# Editing a minibinder against a BetR N-terminal domain protein

The target was a *Microbacterium* protein containing a BetR transcription regulator N-terminal domain.

Target sequence: MQTEAYGFHMNTTIEVATRIKAAIETAERTPTWVGRKAAIALTTLNRKLDGGADFTVGEVHRIAVALRVPTASLLPDDFFEQAVA

Starting binder, 78 residues: SERIRRIAKEALRETFQELRRRGPVDDEELQRIAREVWTRVFKENGITDEEEIREIIRSFAFHIDAVRFLYLEERAAQ

Predicted starting complex, target first:
């Protein structure tokens, strides 16, 4: 039987992808550039940006380093503000 | 649901505080800490079914991994 927890997975995937897309745009970079700097194959990166698969935390971190933003800025905001406080 | 979400936020906070007490941990130790902390927090909030708690922990695996990364970033900024 499916539980309420399954909905959290889909929301997290979409929110992380949305935040990464926005960060790439703000940095005035391209997915191609980000994939190279973060060591993520472009086809994999595009699939994850479109919500077709989850980013791992390691991938989120490498993207954050490449874009020079805090890793937390690419994570679901309402879950992690409380955790670090 | 809002109830599960609220309790998970509490469990993540407690997991982060436990990492502050213990320092850097590997994947195996992280999973042990998360299981202990999340089981305690969910039971304290009235969710006592062990299989349900295990499913919830599995569903939040990304968040639990993220808490360790956030701890490591905090430590590196010291």
């Amino acid at each position: 039987m499916q539980t309420e927890a399954y909905g959290f997975h889909m929301n997290t995937t979409i929110e992380v992808a949305t935040r990464i897309k926005a960060a790439i745009e703000t940095a005035e970079r391209t997915p191609t550039w980000v994939g190279r700097k973060a060591a993520i194959a472009l086809t994999t990166l595009n699939r994850k940006l479109d919500g077709g698969a989850d980013f791992t935390v390691g991938e989120v971190h490498r993207i954050a380093v490449a874009l020079r933003v805090p890793t937390a800025s690419l994570l679901p905001d309402d879950f992690f503000e409380q955790a670090v406080a | 649901s809002e109830r599960i979400r609220r309790i998970a936020k509490e469990a993540l906070r407690e997991t982060f505080q436990e990492l502050r007490r213990r320092g850097p941990v590997d994947d195996e130790e992280l999973q042990r800490i998360a299981r202990e902390v999340w089981t305690r927090v969910f039971k304290e909030n009235g969710i006592t079914d062990e299989e349900e708690i295990r499913e919830i922990i599995r569903s939040f695996a990304f968040h639990i991994d993220a808490v360790r990364f956030l701890y490591l970033e905090e430590r590196a900024a010291q």

The site was largely hydrophobic. The binder's helix 3 lay across the target's Val57, Leu75 and Phe80, with its Phe62 reaching Thr12, Val16 and Val60. Helix 1 covered the target's Phe8 and Phe79, and its Arg5 and Lys9 formed salt bridges with the target's Asp78. All the structures and outcomes described here were computed, and none was measured.

## Round 1: L12A

For L12A, in helix 1, the model expected binding to hold. The binder's Leu12 had rested against the target's Phe79. Alanine still reached that ring, and the binder's Ala8 joined it, which may have compensated for the shorter side chain. The starting design remained the current lead.

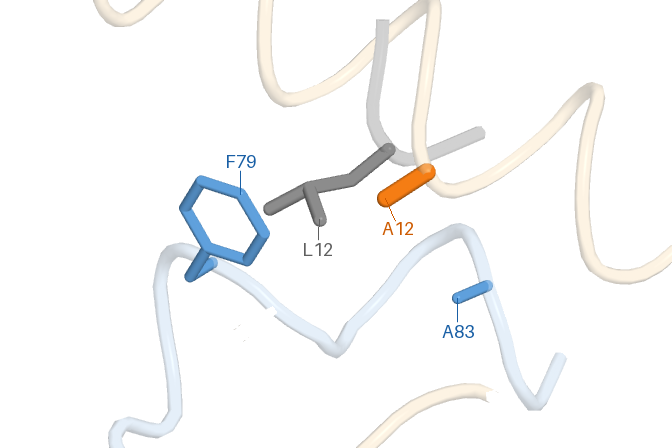
L12A near the target's Phe79 and Ala83, with the old side chain gray, the new one orange and target residues blue. Only one of the repeated predictions is pictured each time, with dashes for its possible hydrogen bonds; a bond that most other predictions lack is treated as absent in the text.

## Round 2: R13T and A66W

The variant with R13T and A66W was predicted to be a weaker binder than the current lead. The binder's Arg13 had only grazed the target's Gln82, whereas Ala66 sat against the target's Val57, Leu75 and Phe80. The variant could not be placed with confidence, so its contacts were unknown. Tryptophan plausibly overfilled the space, though the edits were not separated. Neither was kept.

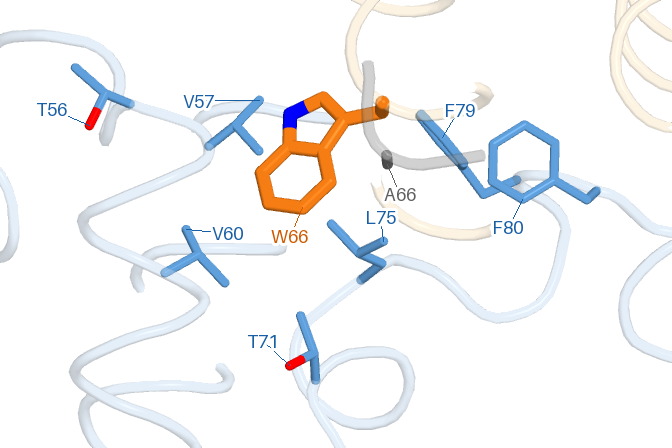
A66W among target residues including Val57, Leu75 and Phe80.

## Round 3: R5A and L70I

With R5A and L70I, predicted affinity stayed about level. Alanine at binder position 5 still touched the target's Phe8 but lost Phe79 and the Asp78 salt bridge. In helix 3, Ile70 kept leucine's contacts with the target's Ala72, Leu75 and Phe80 and added Val84. Either the bridge mattered little or new contacts offset its loss. The current lead was unchanged.

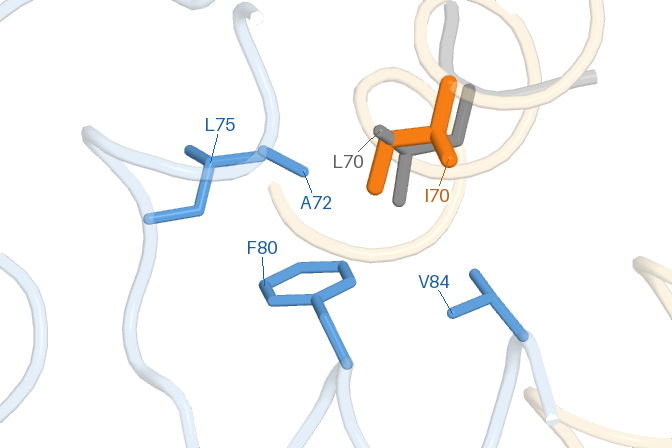
L70I beside the target's Ala72, Leu75, Phe80 and Val84.

## Round 4: R20F

With R20F, modelled binding was comparable to that of the current lead. Neither arginine nor phenylalanine at this helix 1 position made lasting contact with the target, so the ring apparently had nothing to bury itself against. The edit was left behind.

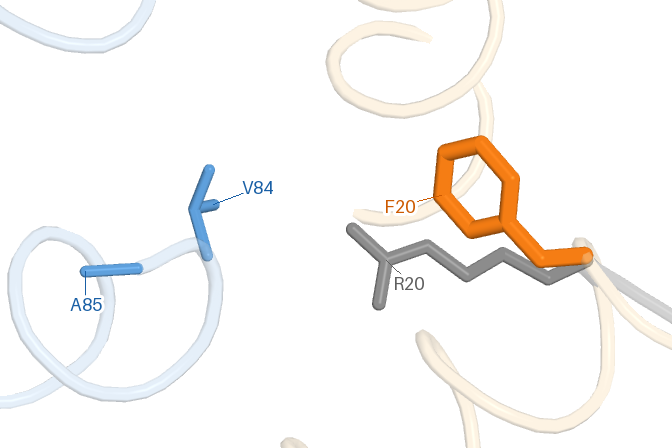
R20F, shown with the target's Val84 and Ala85.

## Round 5: R5K

In the model, the R5K variant seemed to bind about as strongly as the current lead. Lysine, also long and positively charged, preserved the salt bridge to the target's Asp78 and the contacts with Phe8 and Phe79. The binder kept Arg5.

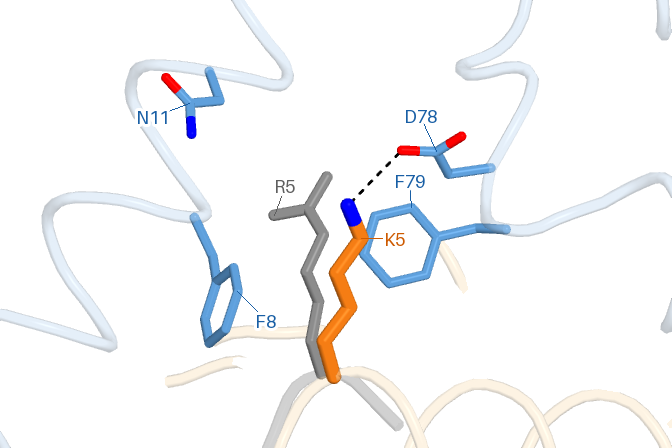
R5K with the target's Phe8, Asp78 and Phe79.

## Round 6: H63V and L70E

For H63V with L70E, the model expected binding to fall. The binder's His63 had hydrogen-bonded to the target's Thr12 and touched Phe79 and Phe80, while Leu70 occupied a nonpolar patch. No reliable arrangement emerged for the variant. Valine cannot make that side-chain hydrogen bond, and burying glutamate is costly, so either edit could have been responsible. Both were discarded.

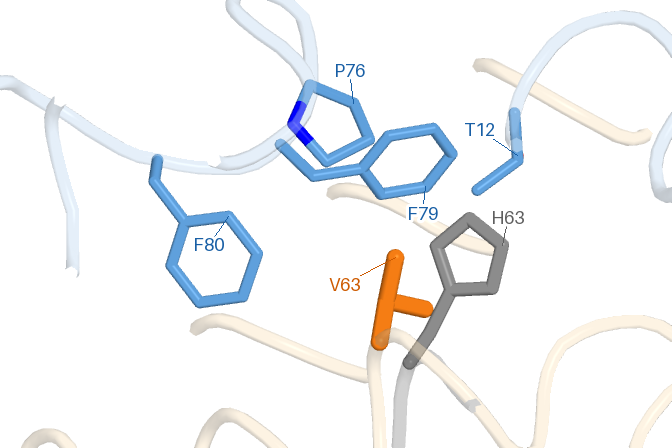
H63V near the target's Thr12, Pro76, Phe79 and Phe80.

## Round 7: F16M and E55A

The variant carrying F16M and E55A was predicted to be a stronger binder than the current lead. In helix 1, Met16 brushed the target's Ala83, just as phenylalanine had. In helix 3, Glu55 had lacked a steady partner, and alanine only skimmed the target's Met1. These marginal contacts did not explain the gain, and neither edit could be credited alone. Both entered the current lead.

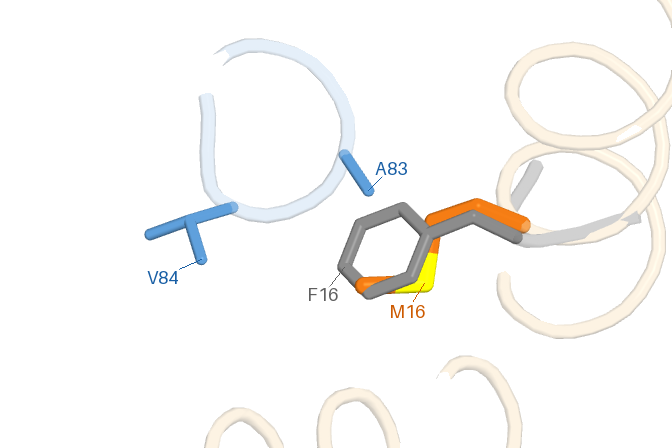
F16M beside the target's Ala83 and Val84.

## Round 8: R5Y and F60R

With R5Y and F60R, predicted affinity sank below that of the current lead. The binder's Tyr5 kept arginine's contact with the target's Phe79 and hydrogen-bonded to Asp78. Arg60 lay against the target's Phe8 and Phe79, as Phe60 had, but brought a charge to an aromatic surface. Despite some gains elsewhere, the binder's Phe62 lost the target's Val16 and His63 lost contact with Thr12, suggesting a shifted fit. The pair was dropped.

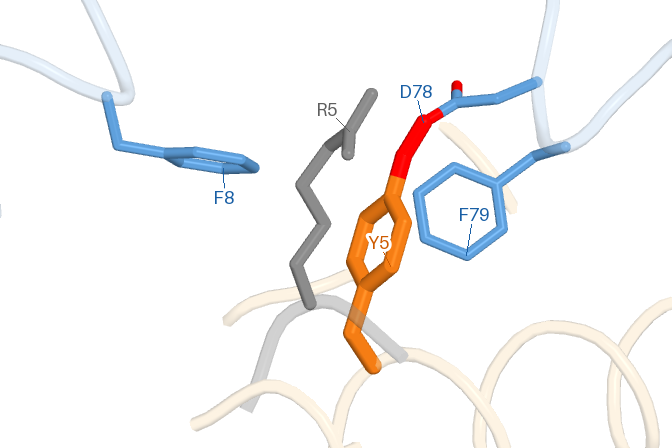
R5Y with the target's Phe8, Asp78 and Phe79.

## Round 9: S59I

With S59I, modelled binding was better. The binder's Ser59, in helix 3, had scarcely reached the target's Ala5 and Phe8 in the current lead, whereas isoleucine settled against both. The larger, nonpolar side chain probably filled a gap that serine left open. Ile59 was carried forward.

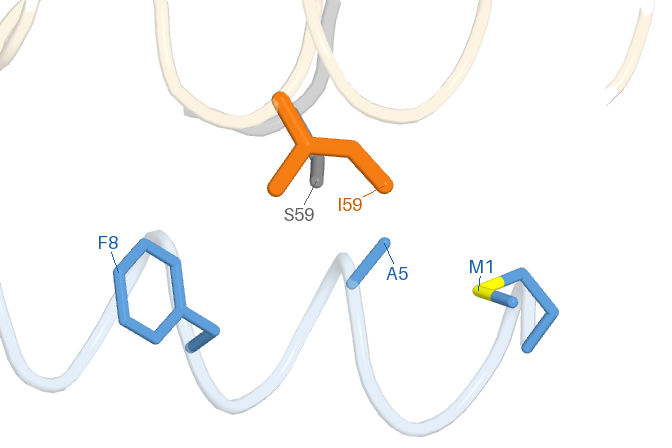
S59I facing the target's Met1, Ala5 and Phe8.

## Round 10: R5Y

On its own, R5Y seemed in the model to bind less strongly than the current lead. The binder's Arg5 had bridged to the target's Asp78 and touched Phe79, while tyrosine hydrogen-bonded to Asp78 and leaned on Phe8. The binder's Ile59 lost Phe8, Ala66 lost the target's Leu75, and Phe69 lost Gly58. Since the Ala5 variant had tolerated losing the bridge, the likelier problem was a bulky ring disturbing neighbouring contacts. Arg5 stayed.

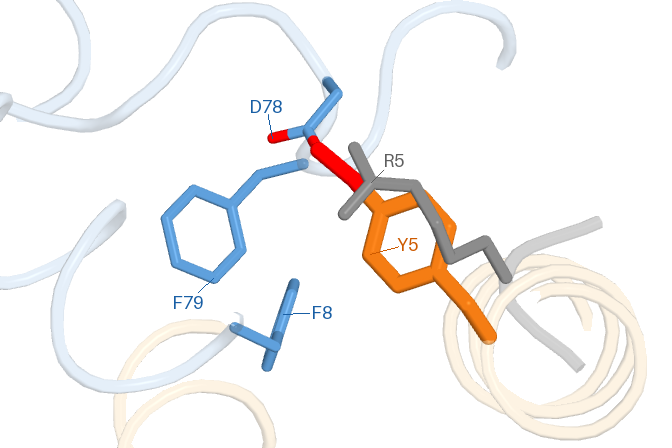
R5Y beside the target's Phe8, Asp78 and Phe79.

## Round 11: F60Y and F69V

For F60Y with F69V, both in helix 3, the model expected binding to rise. Tyr60 preserved the aromatic contacts with the target's Phe8 and Phe79. The smaller Val69 kept the target's Val57 and His61 but gave up Gly58. Perhaps helix 3 seated more comfortably, but the contacts offered no clear explanation, nor any way to divide the credit. This variant became the current lead.

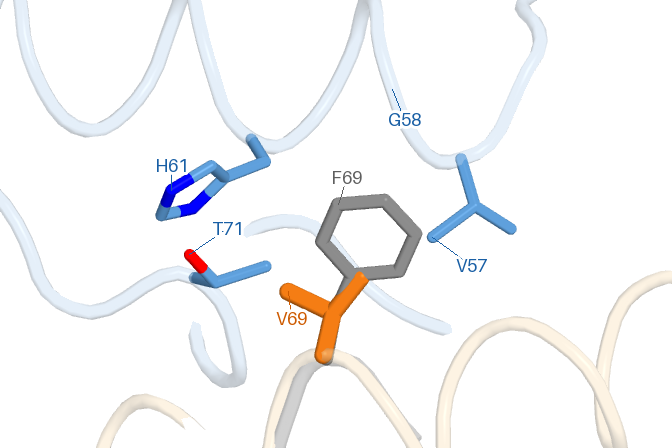
F69V near the target's Val57, Gly58, His61 and Thr71.

## Round 12: I4V and I59G

The variant with I4V and I59G was predicted to be a weaker binder than the current lead. Val4, in helix 1, reached the target's Met1 and Glu4, where isoleucine had lacked steady contact. Gly59, however, was left at the very edge of contact with the target's Ala5 and Phe8. Losing Ile59 was the natural suspect, given round 9. Neither edit was retained.

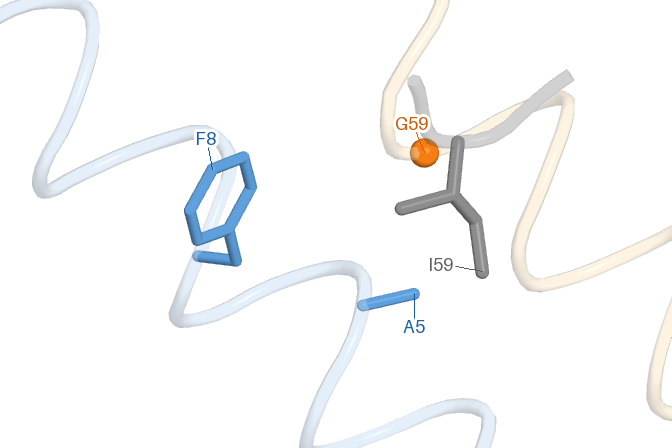
I59G opposite the target's Ala5 and Phe8.

## Round 13: L12D and F62W

With L12D and F62W, predicted affinity sank far below that of the current lead. The binder's Phe62 had nestled among the target's Thr12, Val16, Val57, Val60, Leu75 and Pro76. Tryptophan gained Thr56 and a hydrogen bond to the Phe55 backbone, but lost Val16, Val60 and Pro76, as though too large to seat fully.

At binder position 12, aspartate touched the target's Gln82 instead of Phe79. Both salt bridges to Asp78 disappeared, and the binder's Ile59 lost Phe8. A poorly filled pocket and a charge near the target's aromatic, acidic patch could each have contributed. Both edits were discarded.

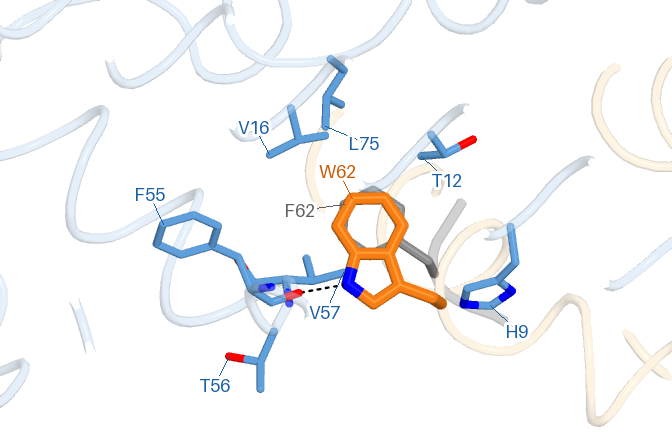
F62W among target residues including Thr12, Val16, Phe55, Val57 and Leu75.

## Round 14: R3E and R5E

With R3E and R5E, modelled binding was comparable to that of the current lead. Binder position 3 had no steady contact before or after. Glu5 gave up the salt bridge to the target's Asp78 and rested against Phe79, while the binder's Arg13 gained the target's Ala83. Again the bridge looked dispensable, and the current lead stood.

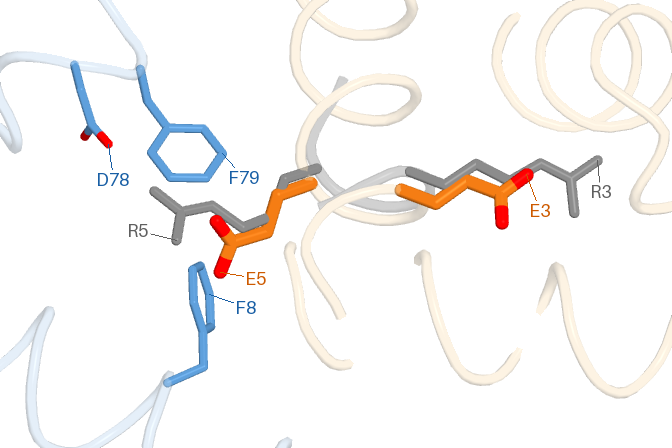
R5E and R3E, shown with the target's Phe8, Asp78 and Phe79.

## Round 15: R5E and L12A

In the model, the variant combining R5E and L12A seemed to bind less strongly than the current lead. This time the binder's Glu5 touched the target's Phe8 and sat close to the like-charged Asp78. Ala12 still reached the target's Phe79, but the binder's Ala66 lost Val57. Each edit had been tolerated in another setting, so repulsion and a smaller side chain may have cost more together. The pair was not kept.

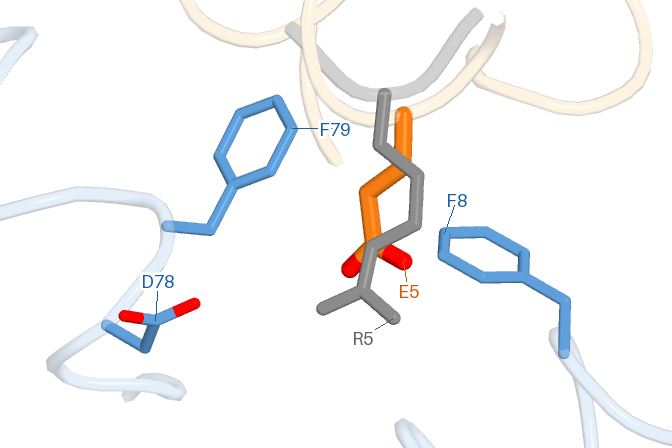
R5E near the target's Phe8, Asp78 and Phe79.

## Round 16: I59G

For I59G alone, the model expected binding to fall. Glycine lost the target's Phe8 and only grazed Ala5, both of which the binder's Ile59 had covered. Glycine also tends to destabilize helices, but the trend across serine, isoleucine and glycine suggested a need for nonpolar bulk. Ile59 stayed.

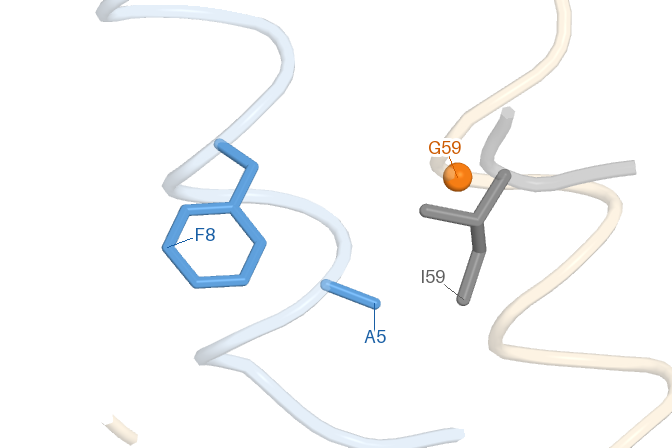
I59G with the target's Ala5 and Phe8.

## The final design

The best design came from round 11 and carried F16M, E55A, S59I, F60Y and F69V. Its predicted binding was far better than that of the starting design, and its interface was modelled with confidence.

Final sequence: SERIRRIAKEALRETMQELRRRGPVDDEELQRIAREVWTRVFKENGITDEEEIRAIIRIYAFHIDAVRVLYLEERAAQ

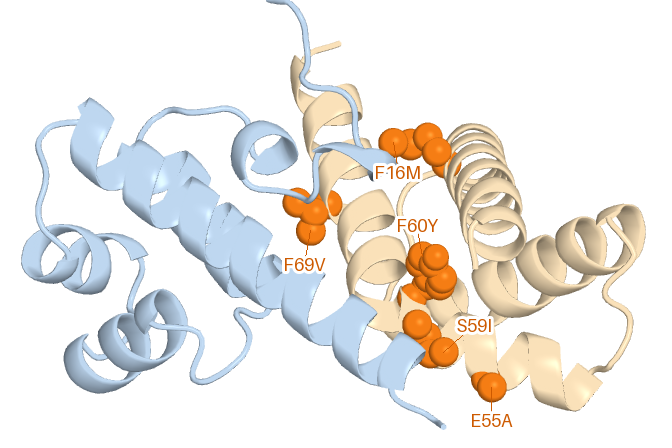
The final complex, with the target pale blue, the binder pale orange and side chains that differ from the start as orange spheres.

## What this target wants

The predictions favored a close, mostly nonpolar fit along the binder's helix 3. The clearest preference was for isoleucine at position 59, against the target's Ala5 and Phe8. The best design also had an aromatic residue at 60 against Phe8 and Phe79, phenylalanine at 62 in the pocket around Val16 and Val60, and histidine at 63 beside Phe79 and Phe80. Small Ala66 and modest Val69 covered the target's Val57, while leucine or isoleucine at 70 suited Leu75 and Phe80. At the edge, the binder's Glu73 hydrogen-bonded to the target's His61 and Thr71.

On helix 1, the predictions supported a nonpolar residue at 12 against the target's Phe79. Arg5 and Lys9 paired with Asp78, although the bridge from position 5 was not essential and Lys9 was never varied.

The predictions argued directly against glycine at binder position 59 and tyrosine at 5. More tentatively, because these came in pairs, they disfavored tryptophan at 62 or 66, valine at 63, aspartate at 12, arginine at 60, glutamate at 70, and Glu5 combined with Ala12.